The surface we are looking at belongs to a resolvase from Anthocerotibacteraceae. It is made of helical stretches and their adjoining loops, with a hydrophobic patch at one end, a mix of charged, polar and oily side chains in the middle, and the approach to the C-terminus at the other end. Across it lies a two-helix minibinder of 94 residues.

The target sequence is: MPCYLGFDPGTVKCGLAAVRAGQVLVRAVVPMAEALPWVTQAVREFGMAGLVLGNQTGSRSWQVRLQTEFPELPIHLVDERYSSQEARLRYWDFYPARWQGWLPRSLRVVPTPYDDVVAVVLVERFLAQSTLSSV

The starting binder is: QRWKKPKKIFKQIFKLIKEVAKIDKLQLKVFKKNYKLMKELRKRLKKTKDKKERRKLKKQKKIIKKNFDRDMKILEKQEKKLIKEIKKLLKKLA

Co-folded model of the target and the binder:
Amino acid sequence: MPCYLGFDPGTVKCGLAAVRAGQVLVRAVVPMAEALPWVTQAVREFGMAGLVLGNQTGSRSWQVRLQTEFPELPIHLVDERYSSQEARLRYWDFYPARWQGWLPRSLRVVPTPYDDVVAVVLVERFLAQSTLSSV
Amino acid sequence: QRWKKPKKIFKQIFKLIKEVAKIDKLQLKVFKKNYKLMKELRKRLKKTKDKKERRKLKKQKKIIKKNFDRDMKILEKQEKKLIKEIKKLLKKLA
Repeated sequence: MPCYLGFDPGTVKCGLAAVRAGQVLVRAVVPMAEALPWVTQAVREFGMAGLVLGNQTGSRSWQVRLQTEFPELPIHLVDERYSSQEARLRYWDFYPARWQGWLPRSLRVVPTPYDDVVAVVLVERFLAQSTLSSV
Repeated sequence: QRWKKPKKIFKQIFKLIKEVAKIDKLQLKVFKKNYKLMKELRKRLKKTKDKKERRKLKKQKKIIKKNFDRDMKILEKQEKKLIKEIKKLLKKLA
């Protein structure tokens, strides 16, 4: 089963997630300076069939940069509309709600950055809406 | 009386919290529905090489995206309104 890497870049930090067969192998929120080393390690450890980016403003510059750094790694763009809202709701599937469990998800205070969950959502969208067997 | 007024405000807040819970569930359903529709469209695109049929499926993809956008805009607007109302009522208790 191929592994895909989700990448949600930001200005200060980014979200990264390696997903295989619908399972999240690793995910992290890291400083932007650590993004490319993290991707390098994930490619070495799991082997990547591709990297998934949202199609937001600025994704073209990241696509070029990633292609330069990883020329053998296919880069895929996906529709990221409402991906942050989806990730905010899905956050509680990855992190315990603790005392906030009685509140609706939208009223809970998200205590940490969730760029890693956005990265997971991006990969899931790619797998649902794209076909890779057509070349 | 004064202490009766805070009890009414708490009841209103709780009612609005229930409405937010409904909106959260609806948002998750819209995401799930969109995943299912896109998966089905992907399967049909894999099966057909016909140029006309592929164009038809791509047009259907645009419709699915448009409906997703519309549904999410409606739900997000409703959620923002409910949260704003809850915040307003909470200020009355402070």

Every structure and every shift in binding here comes from prediction, not experiment. Each trial makes its swaps on the running best and is compared with it. The swapped residues always belong to the binder, and the partners they touch belong to the target.

## Trial 1: Asp24His and Phe31Ala

We begin on the binder's first helix. Asp24 touches target Leu89 and hydrogen-bonds to Ser106 and the backbone of Arg105 and Ser106, while Phe31 rests against Tyr82 and Glu86.

By the model, this variant is far less likely to bind, so we keep the starting design. No reliable pose emerges, but histidine plausibly fits the backbone site poorly, and alanine gives up the ring's surface.

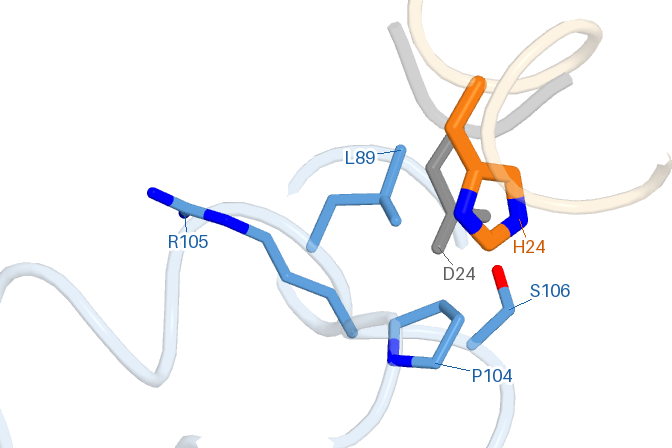
Asp24His laid onto the earlier pose near target Arg105 and Ser106, with the old side chain gray, the new one orange and target residues blue. Throughout, dashed lines are the polar contacts of just the one model drawn; the text goes by what most predictions agree on, which may be fewer bonds.

## Trial 2: Gln27Val and Lys65Asn

Gln27 hydrogen-bonds to target Gln85 and touches Leu89. Lys65, on the second helix, only grazes Asp79.

The model makes binding less likely, and we drop the pair. Asn65 gains a hydrogen bond to Arg81, and Val27 keeps Leu89, but Gln85 loses its bonds to binder positions 27 and 79. That loss may outweigh the gain.

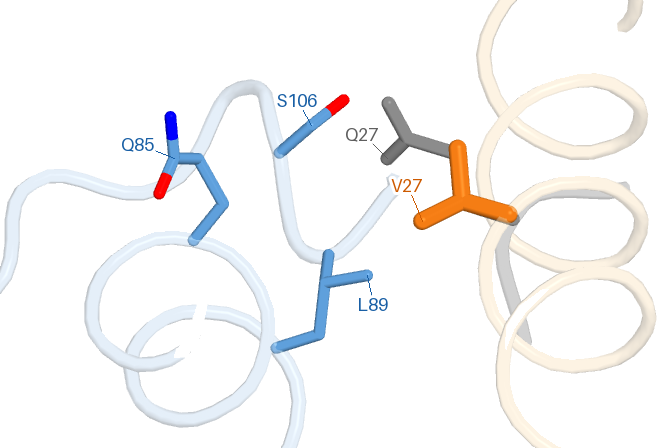
Gln27Val beside target Gln85, Leu89 and Ser106.

## Trial 3: Phe31Met, Tyr35Lys and Arg42Lys

Phe31 lies against target Tyr82 and Glu86. Further along the helix, Tyr35 hydrogen-bonds to Glu86 and touches Glu124, Arg125 and Ala128, and Arg42 reaches Gln129 through Thr131.

Predicted binding becomes far less likely, and nothing is kept. The binder cannot be placed with confidence. Losing two aromatic rings together is a possible cause.

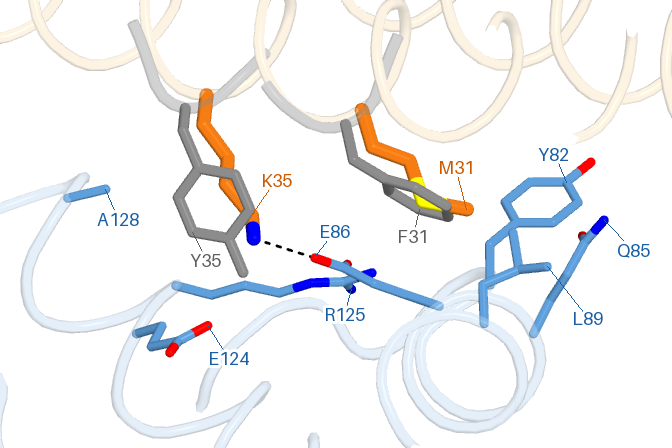
Tyr35Lys and Phe31Met near target Tyr82, Glu86 and Arg125.

## Trial 4: Ile17Phe and Ile83His

Now to the hydrophobic patch. Ile17, on the first helix, touches target Pro104 and Leu107, and Ile83, on the second, also meets Leu107.

This design is more likely to bind, by the model, and becomes the running best. Phe17 keeps the old partners and adds Trp102 and Leu103, while His83 keeps Leu107 and hydrogen-bonds to Ser106. Broader hydrophobic cover, the new bond, or both may outweigh a few contacts lost elsewhere.

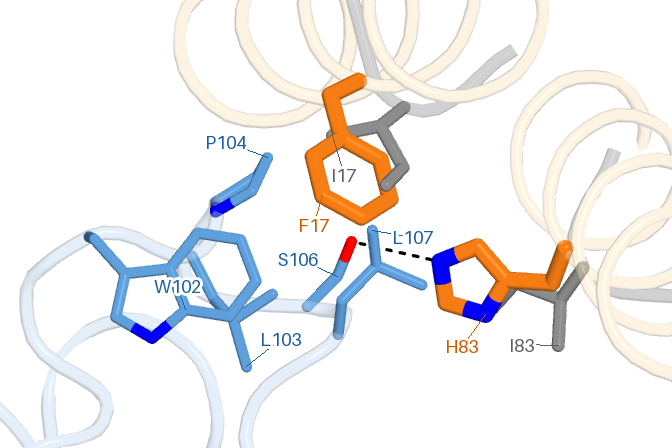
Ile17Phe and Ile83His with target Trp102, Leu103, Pro104, Ser106 and Leu107.

## Trial 5: Arg54Lys and Glu79Asp

On the second helix, Arg54 just brushes target Val135. Glu79 hydrogen-bonds to Gln85, forms a salt bridge with Arg88 and touches Ser106.

The modelled chance of binding is about the same, so the running best stands. Lys54 has no lasting contact, and the shorter Asp79 gives up Gln85 and Arg88 for a hydrogen bond to Ser106, perhaps an even trade.

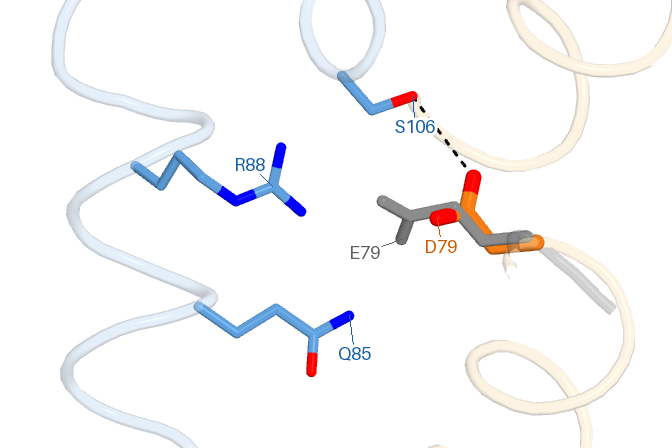
Glu79Asp among target Gln85, Arg88 and Ser106.

## Trial 6: Val20Gly and Phe68Met

Val20 sits against target Pro104 and Leu107, and Phe68, on the second helix, leans on Tyr82.

The model finds the variant far less likely to bind and offers no trustworthy pose, so we discard it. Glycine removes a hydrophobic side chain and tends to loosen helices, though the missing ring at 68 could matter too.

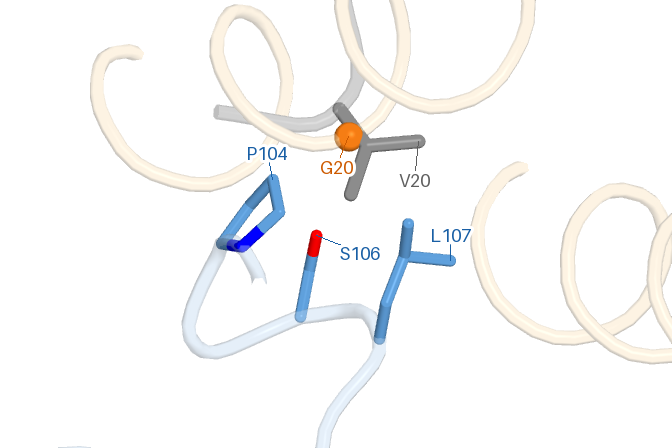
Val20Gly next to target Pro104, Ser106 and Leu107.

## Trial 7: Phe31Asp and Ile86Leu

In the running best, Phe31 covers target Tyr82, Gln85 and Glu86. The binder's Ile86, late in the second helix, touches Leu107.

Binding is far less likely in the prediction, and both swaps go. With no dependable pose, we can only infer that an acid in place of a ring, next to the negative Glu86, is unwelcome.

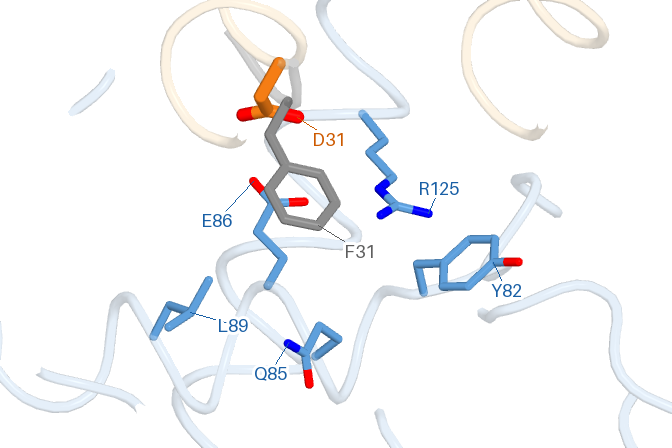
Phe31Asp laid onto the earlier pose beside target Tyr82, Gln85 and Glu86.

## Trial 8: Tyr35Met and Phe68Tyr

At this stage Tyr35 touches target Ala128, and Phe68 touches Tyr82.

The result is less likely to bind, by the model, and is set aside. Yet Met35 reaches Glu124 as well as Ala128, and Tyr68 keeps Tyr82 while adding hydrogen bonds to Arg125 and the Arg81 backbone. The contacts do not explain this outcome.

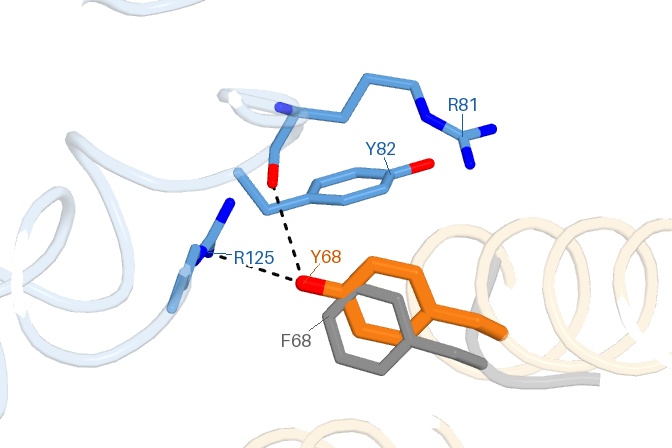
Phe68Tyr with target Arg81, Tyr82 and Arg125.

## Trial 9: Phe17Ser, Asp24Glu and Glu76Asn

Phe17 spans the hydrophobic patch, Asp24 holds the target backbone at Arg105 and Ser106, and Glu76, on the second helix, touches Tyr82.

The model rates this about as likely to bind, and the running best stays. The pose shifts: Ser17 retains only Pro104, Glu24 keeps the backbone bonds, and Asn76 hydrogen-bonds to Gln85. New bonds from binder Tyr35 to Glu86 and Arg125 may help offset the thinner hydrophobic cover.

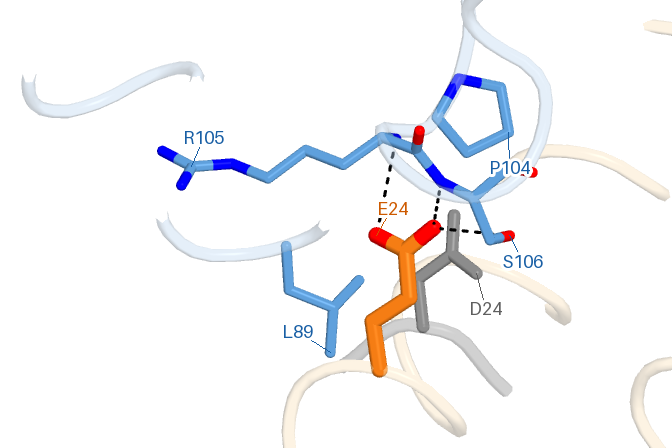
Asp24Glu near target Leu89, Pro104, Arg105 and Ser106.

## Trial 10: Phe31His and Lys39Trp

Phe31 lies over target Tyr82, Gln85 and Glu86, while the backbone of Lys39 hydrogen-bonds to that of Ala128.

This pair leaves the design far less likely to bind in the model, and we drop it. Trp39 preserves the backbone bond. His31 hydrogen-bonds to Glu86 but leaves Tyr82 and Gln85, and Gln85 also loses its bonds to binder Gln27 and Glu79. A smaller, polar ring seems a poor substitute here.

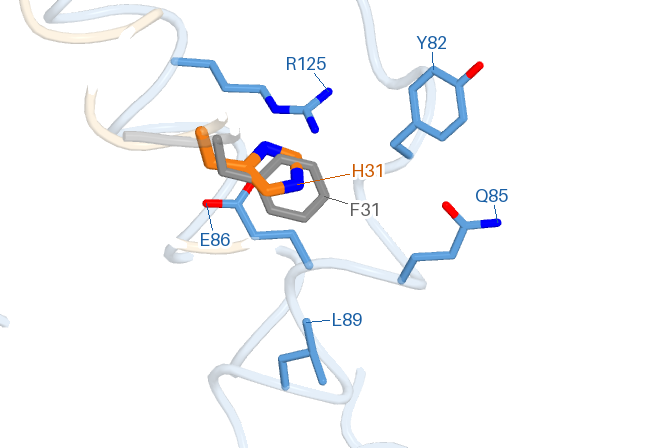
Phe31His against target Tyr82, Gln85 and Glu86.

## Trial 11: Asp24Glu and Asp69Ser

Asp24 bonds to target Arg105 and Ser106, and Asp69, on the second helix, forms a salt bridge with Arg81.

By the model, binding is far less likely, so neither swap stays. Glu24 keeps its bonds, Ser69 offers Arg81 only a hydrogen bond, and binder Gln27 loses Gln85 and Leu89. Glu24 is tolerated in trial 9, so the cost may lie in the lost charge pair, or in fitting a longer acid without that trial's shifted pose.

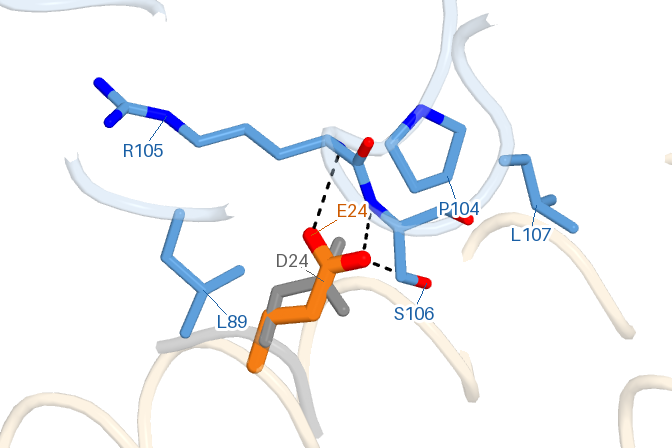
Asp24Glu with target Leu89, Arg105, Ser106 and Leu107.

## Trial 12: Asp24Phe and Lys61Arg

Asp24 again starts out bonded to target Arg105 and Ser106. Lys61, on the second helix, scarcely reaches Gln129.

The prediction is a design far less likely to bind, with no settled pose, and we discard it. Phenylalanine's side chain is bulky and cannot make aspartate's hydrogen bonds, a likelier cause than the mild swap at 61.

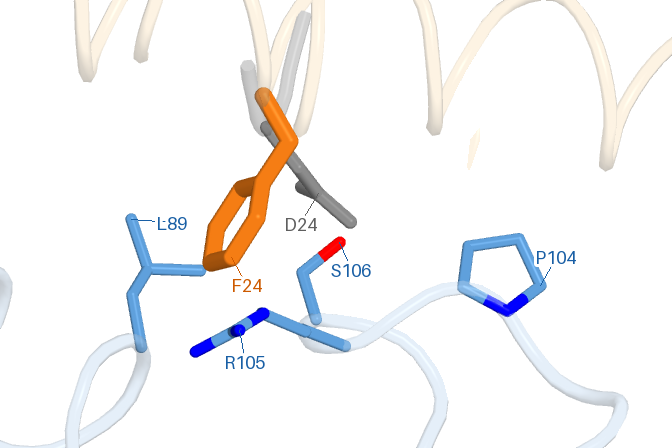
Asp24Phe laid onto the earlier pose near target Leu89, Arg105 and Ser106.

## Trial 13: Arg42His and Lys46Arg

Near the end of the first helix, Arg42 touches target Ser130 and hydrogen-bonds to its backbone. Lys46 has no regular partner.

The model judges this more likely to bind, and both swaps join the running best. His42 rests against Gln129, and Arg46 only skims Leu132. Such sparse contacts offer no clear reason for the gain.

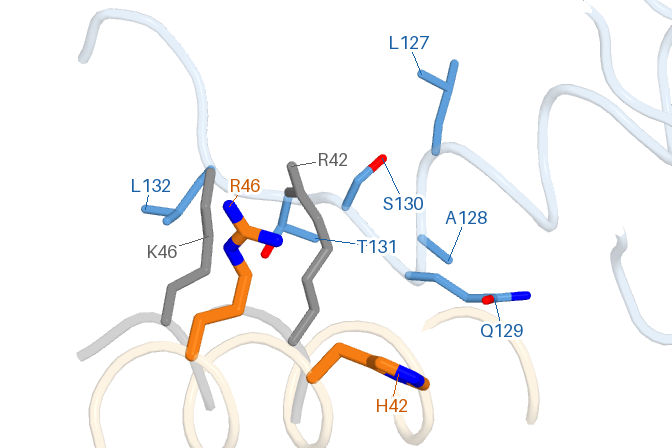
Arg42His and Lys46Arg along target Leu127 through Leu132.

## Trial 14: Phe68Ser, Glu76Asp and Ile86Val

All three sit on the second helix. Phe68 touches target Tyr82, Glu76 touches Tyr82 and hydrogen-bonds to Gln85, and Ile86 meets Leu107.

Modelled binding becomes less likely, and the running best holds. None of the new residues keeps a steady contact, probably because each smaller side chain falls short of its partner.

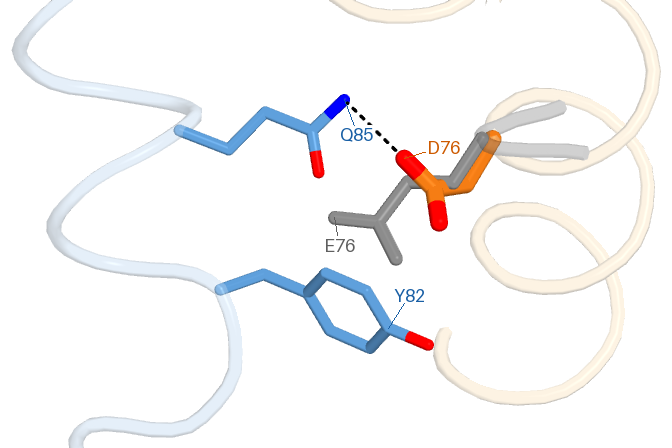
Glu76Asp near target Tyr82 and Gln85.

## Trial 15: Asp24Asn and Lys43His

Asp24 makes its usual bonds to target Arg105 and Ser106, while Lys43, further along the first helix, has no stable contact.

This variant is less likely to bind, the model says, and is not kept. Asn24 reproduces aspartate's contacts, and His43 stays free. A neutral amide may accept backbone hydrogen bonds more weakly than a carboxylate, though binder Glu79 also loses its salt bridge with Arg88.

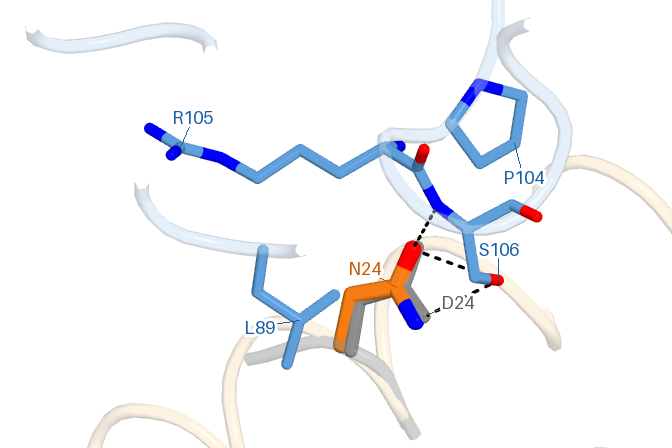
Asp24Asn beside target Leu89, Arg105 and Ser106.

## Trial 16: Phe17Ile, His42Gln and Glu76Asp

Phe17 covers target Trp102, Leu103, Pro104 and Leu107. His42 touches Gln129, and Glu76 meets Tyr82 and Gln85.

Together the swaps make predicted binding less likely, so we leave them behind. Ile17 loses Leu103 and Leu107, Gln42 keeps Gln129, and Asp76 bonds to Gln85 but leaves Tyr82. Reduced cover at either 17 or 76 could be responsible.

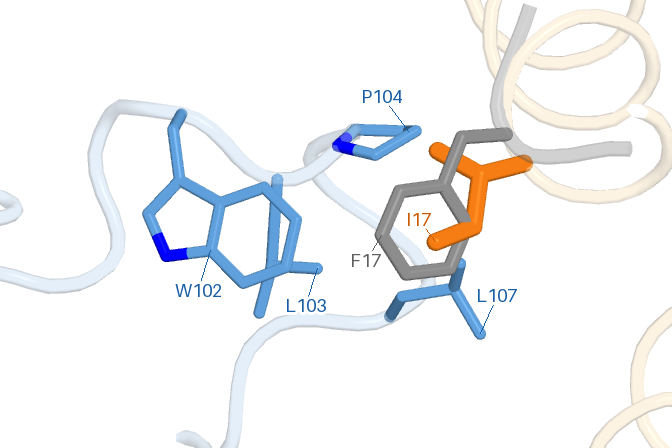
Phe17Ile against target Trp102, Leu103, Pro104 and Leu107.

## Trial 17: Tyr35Arg, Lys39Ser and Glu76Met

Tyr35 now touches target Glu124 and Ala128, and Lys39 touches Ala128. Glu76 lies against Tyr82 and hydrogen-bonds to Gln85.

By the model, this design is more likely to bind, and it takes over as the running best. Arg35 forms a salt bridge with Glu86 and adds contact with Arg125, though it approaches the positive Arg90. Ser39 hydrogen-bonds to the Ala128 backbone, and Met76 lies along Tyr82 and Gln85. The salt bridge is an appealing explanation, but any of the three may contribute.

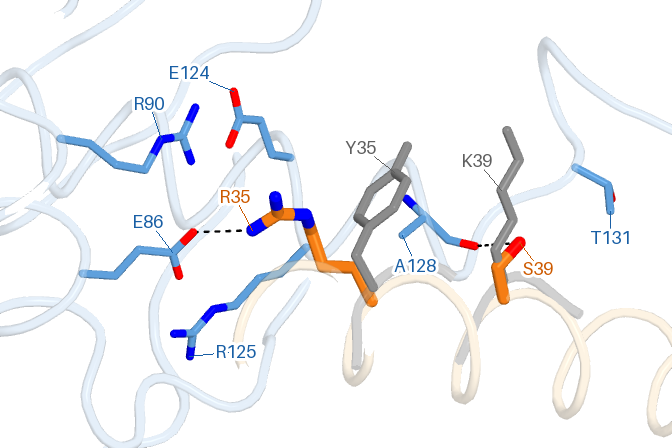
Tyr35Arg and Lys39Ser near target Glu86, Arg90, Arg125 and Ala128.

## Trial 18: Asp24Asn, Phe31Met and Asp69Ile

Asp24 bonds to target Arg105 and Ser106, Phe31 covers Tyr82, Gln85 and Glu86, and Asp69 now hydrogen-bonds to Tyr82.

Binding comes out less likely in the model, and the swaps are dropped. Asn24 keeps the contacts, Met31 loses Tyr82, and Ile69 touches Arg81 and Tyr82 without a hydrogen bond. The missing charge at 24 and a looser hold on Tyr82 are both plausible costs.

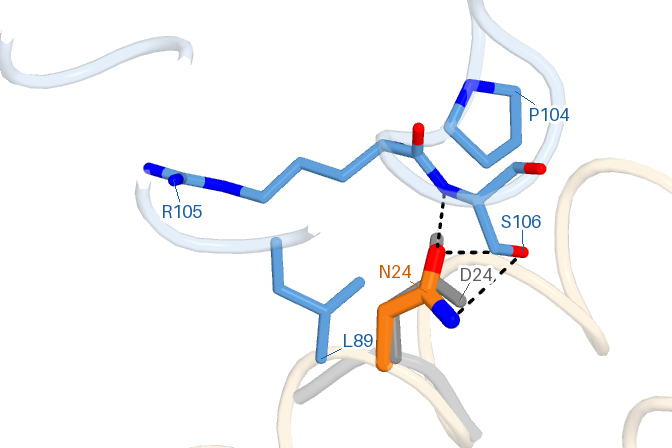
Asp24Asn with target Pro104, Arg105 and Ser106.

## Trial 19: Leu28Glu and Glu79Asn

Leu28, on the first helix, nestles against target Leu89, Arg90 and Arg105. Glu79 hydrogen-bonds to Gln85, pairs with Arg88 and touches Ser106.

The model calls this less likely to bind, and the running best remains. Glu28 hardly reaches Leu89 and Arg105, and Asn79 bonds only to Ser106. Position 28 seems to want hydrophobic bulk despite the nearby arginines, though the lost salt bridge may also count.

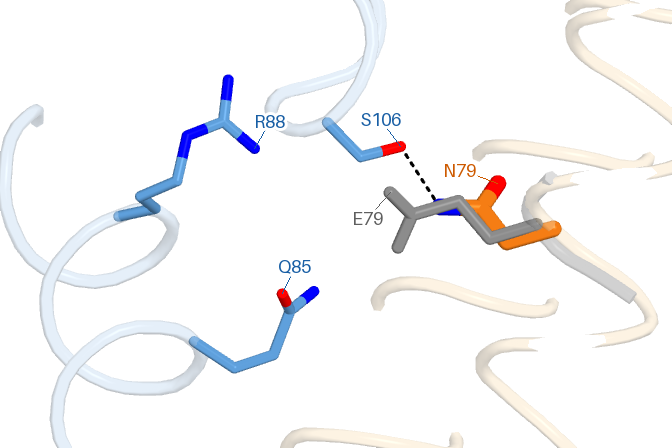
Glu79Asn among target Gln85, Arg88 and Ser106.

## What this target wants

The overall best is the design from trial 17, which by the model is far more likely to bind than the start and has a confidently predicted interface. It carries Ile17Phe, Tyr35Arg, Lys39Ser, Arg42His, Lys46Arg, Glu76Met and Ile83His.

Its sequence is: QRWKKPKKIFKQIFKLFKEVAKIDKLQLKVFKKNRKLMSELHKRLRKTKDKKERRKLKKQKKIIKKNFDRDMKILMKQEKKLHKEIKKLLKKLA

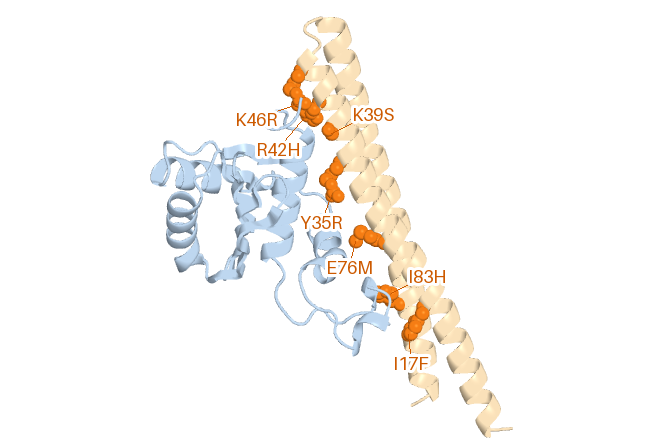
The final complex, with the target pale blue, the binder pale orange and side chains that differ from the start as orange spheres.

Because the swaps always come in groups, lessons about single positions are inferences. At the centre, the predictions favor aspartate at binder position 24, facing the target backbone at Arg105 and Ser106, and phenylalanine at 31, over Tyr82, Gln85 and Glu86. Every variant that replaces that phenylalanine fares worse. Between them, glutamine at 27 bonds to target Gln85, and leucine at 28 covers Leu89.

At the target's hydrophobic patch, they favor a large ring at binder position 17, hydrophobic side chains at 20 and 86, and histidine at 83 to reach Ser106. Around target Tyr82, the favored binder has Phe68, Asp69, Met72 and Met76, with its Glu79 serving Gln85 and Arg88. Toward the target's C-terminus, arginine at 35 pairs with Glu86 and serine at 39 bonds to Ala128, while histidine at 42 and arginine at 46 are favored together for less evident reasons.

The predictions argue against bulky or neutral residues at 24, acids at 28 or 31, glycine at 20, and shortening several second-helix contacts at once. They also caution us against judging by new hydrogen bonds alone, since several variants gain them and still become less likely to bind in the model.